Mutating a nanobody against a Myxococcota carrier domain-containing protein

The target was a carrier domain-containing protein from Myxococcota, possibly just one domain of it.

Target sequence: MALPTLTKESLIEQLEVHARDDLGDIDEDTELFSSGLIDSFAMVELLVFLERHTGTKLGPEDIDLDNLDTIGRILKFVDSRKRR

Starting nanobody, numbered sequentially rather than by an antibody scheme: QVQLQESGGGLVQAGGSLRLSCTTSGFTSDFLIMSWFRQAPGEEREFVGEIFVYLGIARYADSVKGRFTISRDNAKNTFYLQMNSLKTEDTAVYYCARISRDTPGGRGDYASLPWGQGTQVTVSS

Backbone model:
């Protein structure tokens, strides 16, 4: 089965699974982890989610704010890691 | 197999300071969060603080914010808990734990972590 296309909406939904609060009015440039909007456990769950979606393991070189700290960066990072 | 060892505990007067260490006996690239917990006699184990290993970002329980600081030694796989302005209520056995990709989700599933022996901290008034 093909994996669902990853979207802004599906990322927000995933992030809200572990958030205590609604993420509110965020856009693709809103800083997530560095601003404190999501915590480190939410980041771990995000990493697991992304590994399942891309079919790859994420290492220390992948786990940085340039790849993961906004929805826009996450979407770009995932697109670069898809097989095919 | 990774094992964690806590050390640095002891007896200290209220208002004093103490630094605990958490040292791995084997390296793993697989853990994402290093957490500190504590347990007083007759109490449940409680969260103290955590660090997201690759980002170096730390978070703390409200009861210890401003008094405790988590850090790591970049040259060693050793993490520290610096405890300042200690209070008698900080008396407990302190444990460190590793959280990896295969750890059940959220802070609520800490009971399944492979806990070590801990290190005793006793704060006298």
């Amino acid at each position: 089965m093909a994996l669902p296309t990853l979207t802004k909406e599906s990322l927000i939904e995933q992030l809200e699974v572990h958030a205590r609060d609604d993420l509110g009015d965020i856009d693709e440039d809103t800083e997530l982890f560095s601003s404190g909007l999501i915590d480190s456990f939410a980041m771990v769950e995000l990493l697991v989610f992304l590994e399942r979606h891309t079919g790859t393991k994420l290492g220390p070189e992948d786990i940085d704010l340039d790849n993961l700290d906004t929805i826009g960066r996450i979407l770009k990072f995932v697109d670069s890691r898809k097989r095919r | 197999q990774v094992q964690l060892q806590e050390s640095g505990g002891g007896l200290v007067q209220a208002g004093g300071s103490l630094r605990l260490s958490c040292t791995t006996s084997g390296f793993t690239s697989d853990f994402l969060i290093m957490s500190w917990f504590r347990q007083a006699p007759g109490e449940e184990r409680e969260f103290v603080g955590e660090i997201f290993v690759y980002l170096g970002i730390a978070r703390y329980a409200d009861s210890v914010k401003g008094r405790f600081t988590i850090s790591r030694d970049n040259a060693k796989n050793t993490f520290y808990l610096q405890m300042n302005s200690l209070k008698t209520e900080d008396t407990a056995v302190y444990y460190c734990a590793r959280i990896s990709r295969d750890t059940p989700g959220g802070r609520g599933d800490y009971a399944s972590l492979p806990w070590g022996q801990g290190t005793q901290v006793t704060v006298s008034s």

All structures and outcomes here were computed from models of the binding interface, not measured.

Following I99→L, the target was predicted to be bound about as well as by the starting design. Either side chain at this CDR3 position rested against target F41, as suits a swap between hydrophobic isomers. Binder R107 lost its salt bridge to target D39 and its contact with F41, with no evident net cost. I99 was kept.

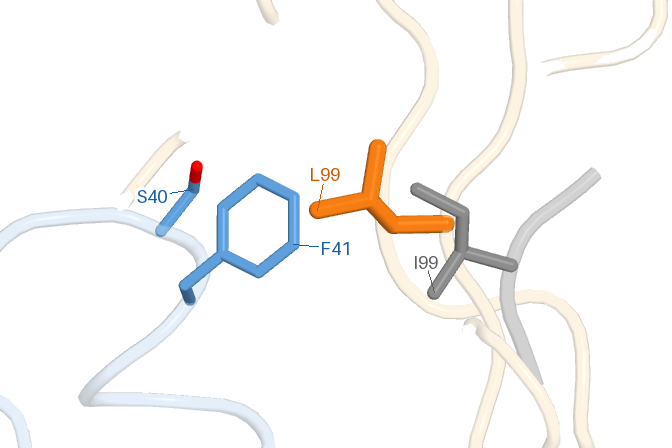
I99→L beside target S40 and F41, with the old side chain in gray, the new one in orange and target residues in blue. Throughout, dashed lines are the polar contacts of just the one model drawn; some don't hold up in repeat predictions, and the text doesn't count them.

The R59→F mutant was predicted to bind less tightly than the starting design. R59, in CDR2, had lain against target D39, whereas the mutant could not be placed reliably on the target. A nonpolar ring is probably a poorer neighbor for aspartate than a positive side chain is.

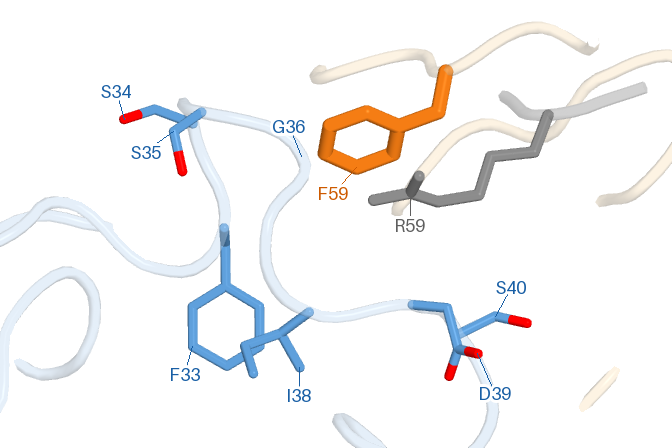
R59→F, with target residues including G36, I38 and D39.

Next, R59→W was examined, and it diminished predicted binding. No dependable model of the complex emerged, so tryptophan's contacts are unknown. Like phenylalanine, it may have been too rigid and nonpolar for the spot beside target D39. Arginine stayed.

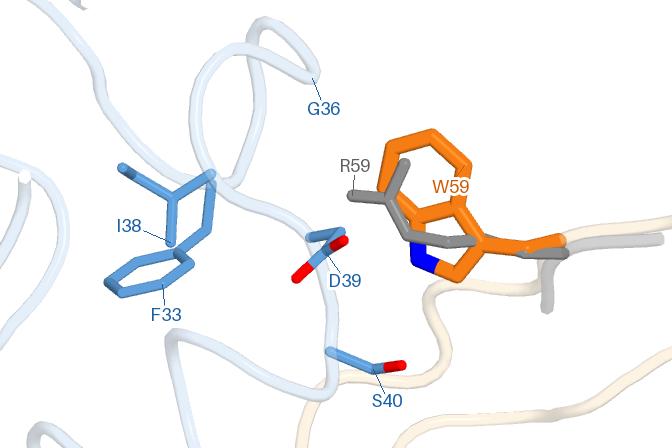
R59→W near target F33, G36, I38, D39 and S40.

With I57→V/T103→S, the target was predicted to be bound far better than by the starting design. In CDR2, I57 had touched target F33, and the smaller valine kept that contact while adding target S34. Position 103 in CDR3 made no consistent contact before or after. A closer fit of CDR2 against this target loop is a plausible explanation, but neither mutation was tried alone. Both were carried forward in the best design so far.

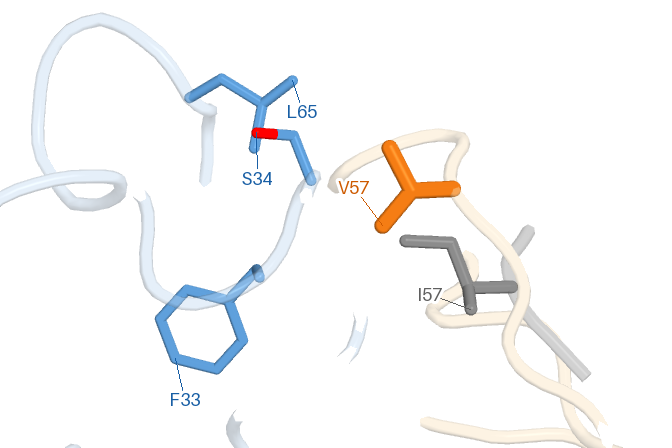
I57→V with target F33, S34 and L65.

The R59→K mutant was predicted to bind far less tightly than the best design so far. In that design, R59 hydrogen-bonded to the backbone of target G36 as well as lying against D39. Lysine kept the hydrogen bond but lost D39, and binder V57 came away from target F33 and S34. Positive charge alone seemed insufficient: arginine's broad, flat tip may also help seat the neighboring part of CDR2.

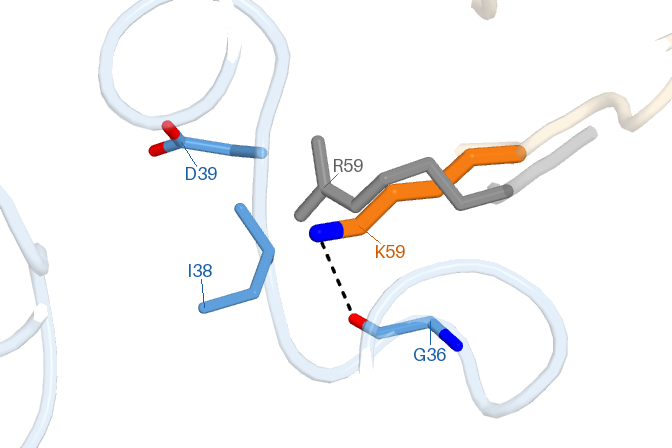
R59→K next to target G36, I38 and D39.

S29→W was tried in CDR1, and predicted binding fell sharply. Serine had sat against target P60, while the mutant had no trustworthy placement. There may simply have been too little room for an indole ring beside that loop.

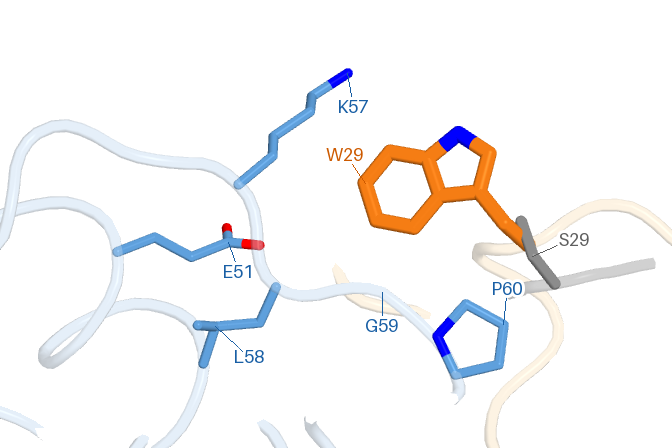
S29→W with target E51 and the stretch from K57 to P60.

After R101→W/P104→A, the target was expected to be bound far worse than by the best design so far. In CDR3, R101 had formed a salt bridge with target E51 and a hydrogen bond to the backbone of target L58, while P104 had no lasting contact. The mutant's binding geometry was uncertain. Tryptophan cannot replace the charge pair, which makes it the likelier cause, although this mutant did not separate the two mutations.

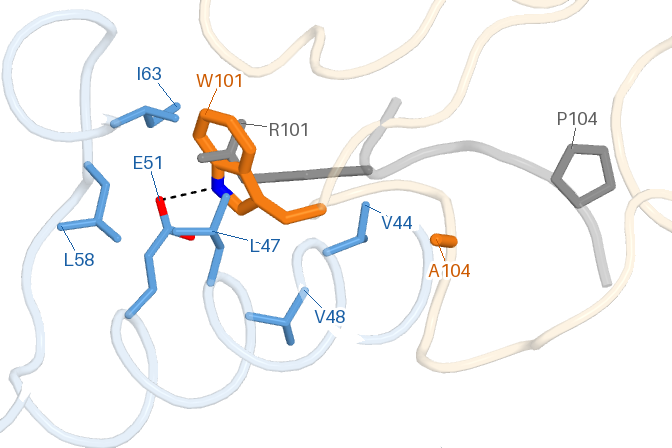
R101→W/P104→A, with target residues including L47, E51 and L58.

The R101→Y/R107→V mutant was predicted to bind far less tightly than the best design so far, and it gave no reliable complex. Binder R107 had only grazed target H18 and F41, so losing R101's bonds to target E51 and L58 seems the larger problem. Removing two positive charges from CDR3 at once could also have mattered.

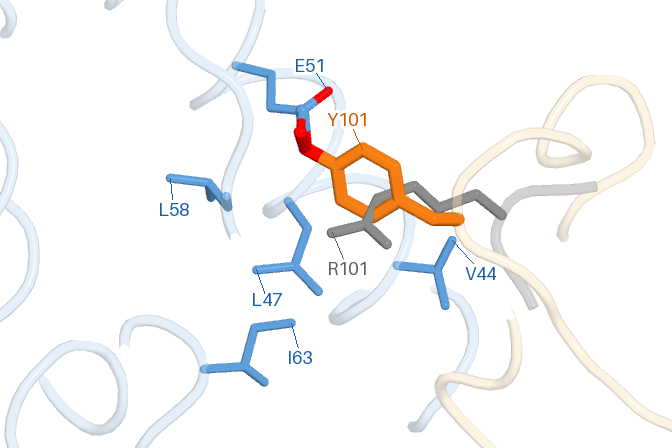
R101→Y among target V44, L47, E51, L58 and I63.

Here S29→G was examined, and it greatly weakened predicted binding. Glycine gave up the contact with target P60, and binder R59 lost its hydrogen bond to target G36. Together with the tryptophan result, this suggests that position 29 needs a small side chain, enough to meet the proline without crowding it. Glycine may also have loosened CDR1.

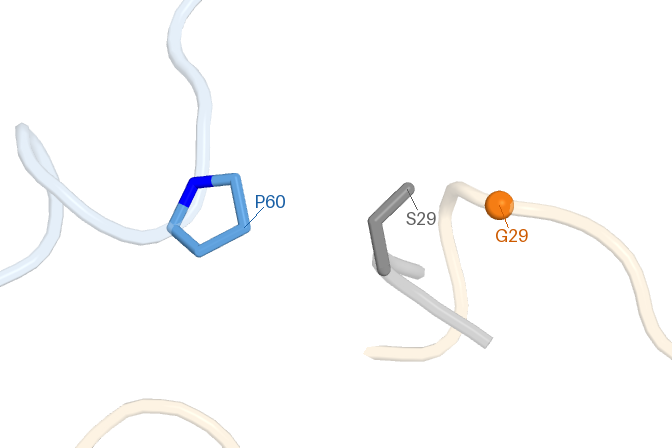
S29→G beside target P60.

Following I33→V, the target was predicted to be bound better than by the best design so far. This CDR1 residue stayed against target S40 despite being one carbon smaller, and binder I99 now reached S40 too. The trim may have let the binder close more snugly around that serine. There were apparent costs: binder L55 lost target M43, binder V57 lost target S34, and binder R101 came near the like charge of target K57. The mutant nevertheless became the best design so far.

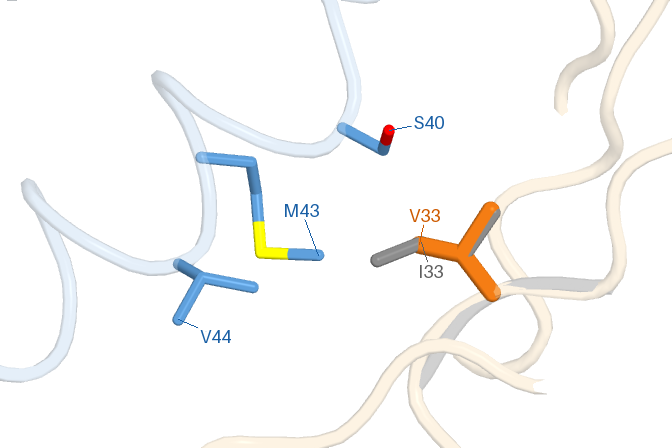
Binder I33→V with target S40, M43 and V44.

The F52→V mutant was predicted to bind far less tightly than the best design so far. The CDR2 phenylalanine had spanned target F33, D39, S40 and M43, where a loop meets a helix. With valine, the models found no convincing arrangement, presumably because a short, branched side chain cannot cover that surface.

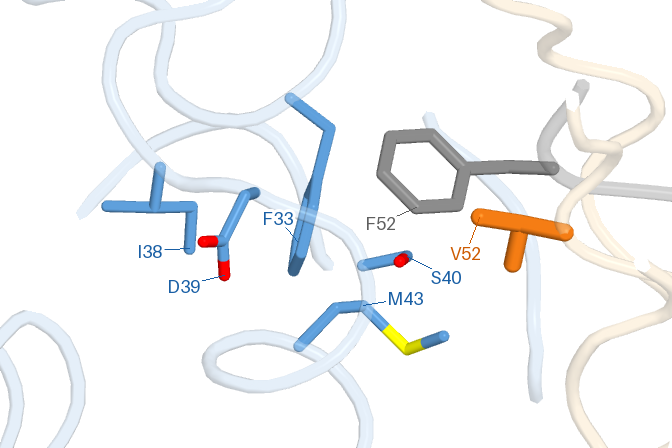
F52→V facing target F33, I38, D39, S40 and M43.

P104→A was then examined alone, and predicted binding was essentially unaffected. Where proline had made no regular contact, alanine brushed target V44, E45 and V48. Binder S103 also met target F41, and the backbone of binder G105 hydrogen-bonded to target E45. These extra contacts brought no clear gain, so proline stayed. The result also pointed to R101→W as the harmful half of the earlier pair.

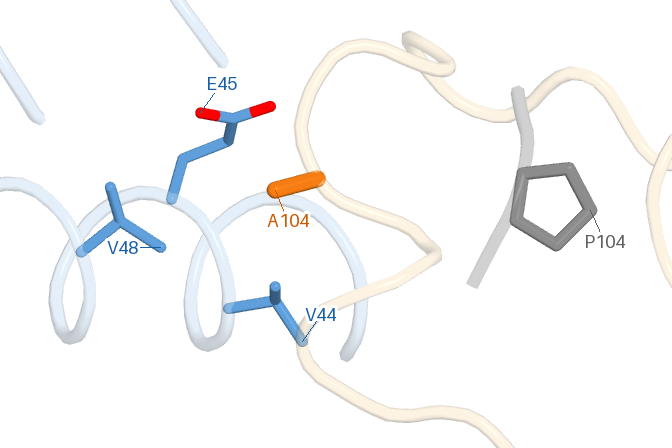
P104→A near target V44, E45 and V48, with the old binder superimposed on the new pose.

With F52→M/R107→F, the target was predicted to be bound far worse than by the best design so far. Methionine touched the same target residues as F52, and F107 lay against target E45, whereas arginine had skimmed target V17, H18 and R20. Binder L32 gained target V44 and binder L55 regained target M43, but binder I99 lost target S40. These contacts do not readily explain so large a drop. A rigid aromatic ring may matter at position 52, though R107→F could share the blame.

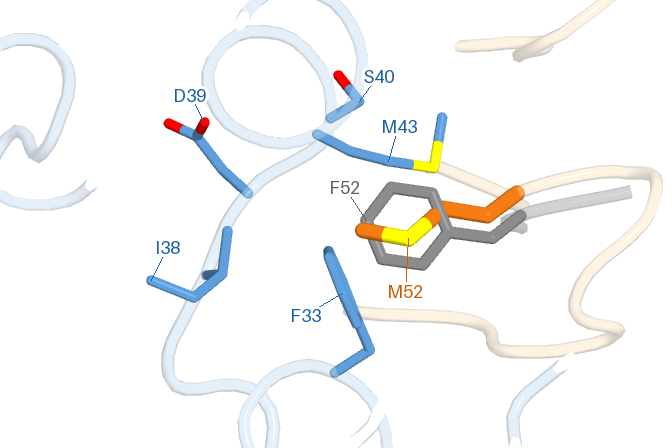
F52→M facing target F33, I38, D39, S40 and M43.

The G106→L/R107→W mutant was predicted to bind about as tightly as the best design so far. Glycine's faint contact with target F41 disappeared with leucine, while tryptophan settled against target R20, which arginine had only brushed. This stretch of CDR3 seemed peripheral enough to accept bulk without profiting from it, and neither mutation was kept.

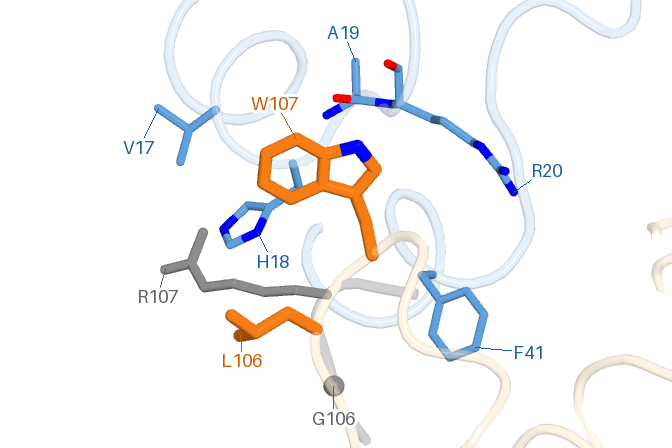
G106→L/R107→W with target V17 through R20 and F41.

Binder S35→L was examined, and it strongly diminished predicted binding. Both side chains at this CDR1 position made only marginal contact with target S40, but the interface shifted elsewhere. Binder S29 lost target P60, binder I99 lost target S40, and binder V57 moved from target F33 to L65. Binder L32 gained target V44, while binder R107 approached the positive target R20. Leucine's bulk probably disturbed the packing that holds the binding loops in place.

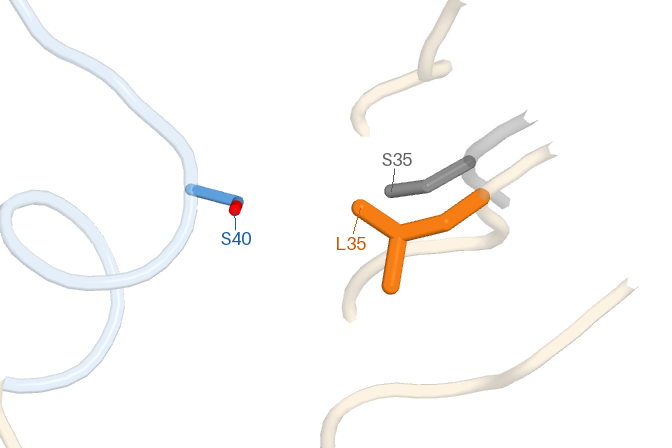
Binder S35→L near target S40.

After R101→G/G108→R, the target was expected to be bound far worse than by the best design so far. The complex could not be modelled with confidence. Glycine removed the side chain that had bonded to target E51 and L58, and the new arginine put a positive charge where G108 had lightly touched target R20. Either could have hurt, and any relief of repulsion from target K57 did not compensate.

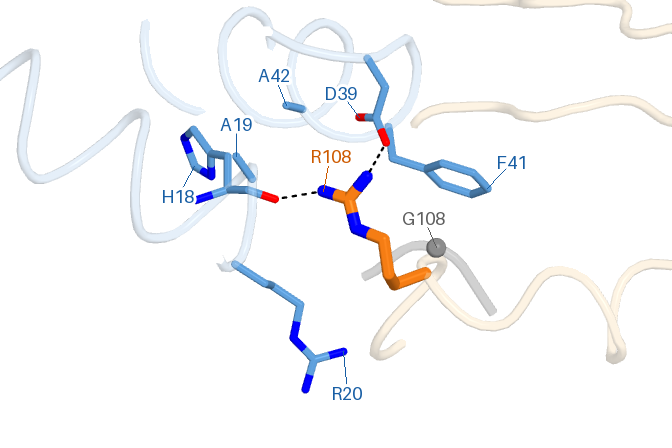
G108→R, with target residues including R20, D39 and F41.

The best design overall carried I33→V/I57→V/T103→S. It had a confidently modelled interface and was predicted to bind far better than the starting nanobody.

Final sequence: QVQLQESGGGLVQAGGSLRLSCTTSGFTSDFLVMSWFRQAPGEEREFVGEIFVYLGVARYADSVKGRFTISRDNAKNTFYLQMNSLKTEDTAVYYCARISRDSPGGRGDYASLPWGQGTQVTVSS

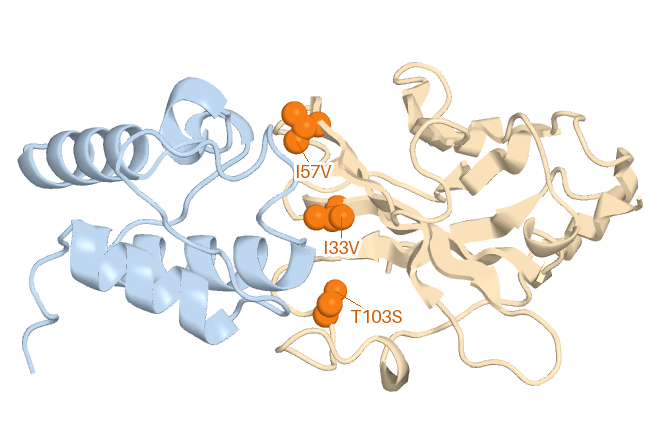
The whole final complex, with the target in pale blue, the binder in pale orange and the side chains changed from the start as orange spheres.

For this target, the predictions favored a hydrophobic CDR2, with F52 over target F33, D39, S40 and M43 and a compact V57 beside target F33 (a mutation only tried together with T103→S). Target S40 was surrounded by binder V33, an aliphatic residue at 99 and a hydrogen-bonding E50. Binder Y54 and L55 covered target P60 and I63 to L65, binder L32 met target L47, and binder Y110 met target R20, though these positions, like E50, were never varied.

The predictions also favored two binder arginines, R59 against target G36 and D39 and R101 against target E51 and L58, each combining an acidic neighbor with a backbone hydrogen bond. They argued against replacing either arginine or F52, adding bulk at binder S29 or S35, or cutting S29 back to glycine. Extra contacts from binder positions 104 to 107 brought no predicted benefit. What the models preferred was a small trim beside the main contacts, with the aromatic and charged anchors left intact.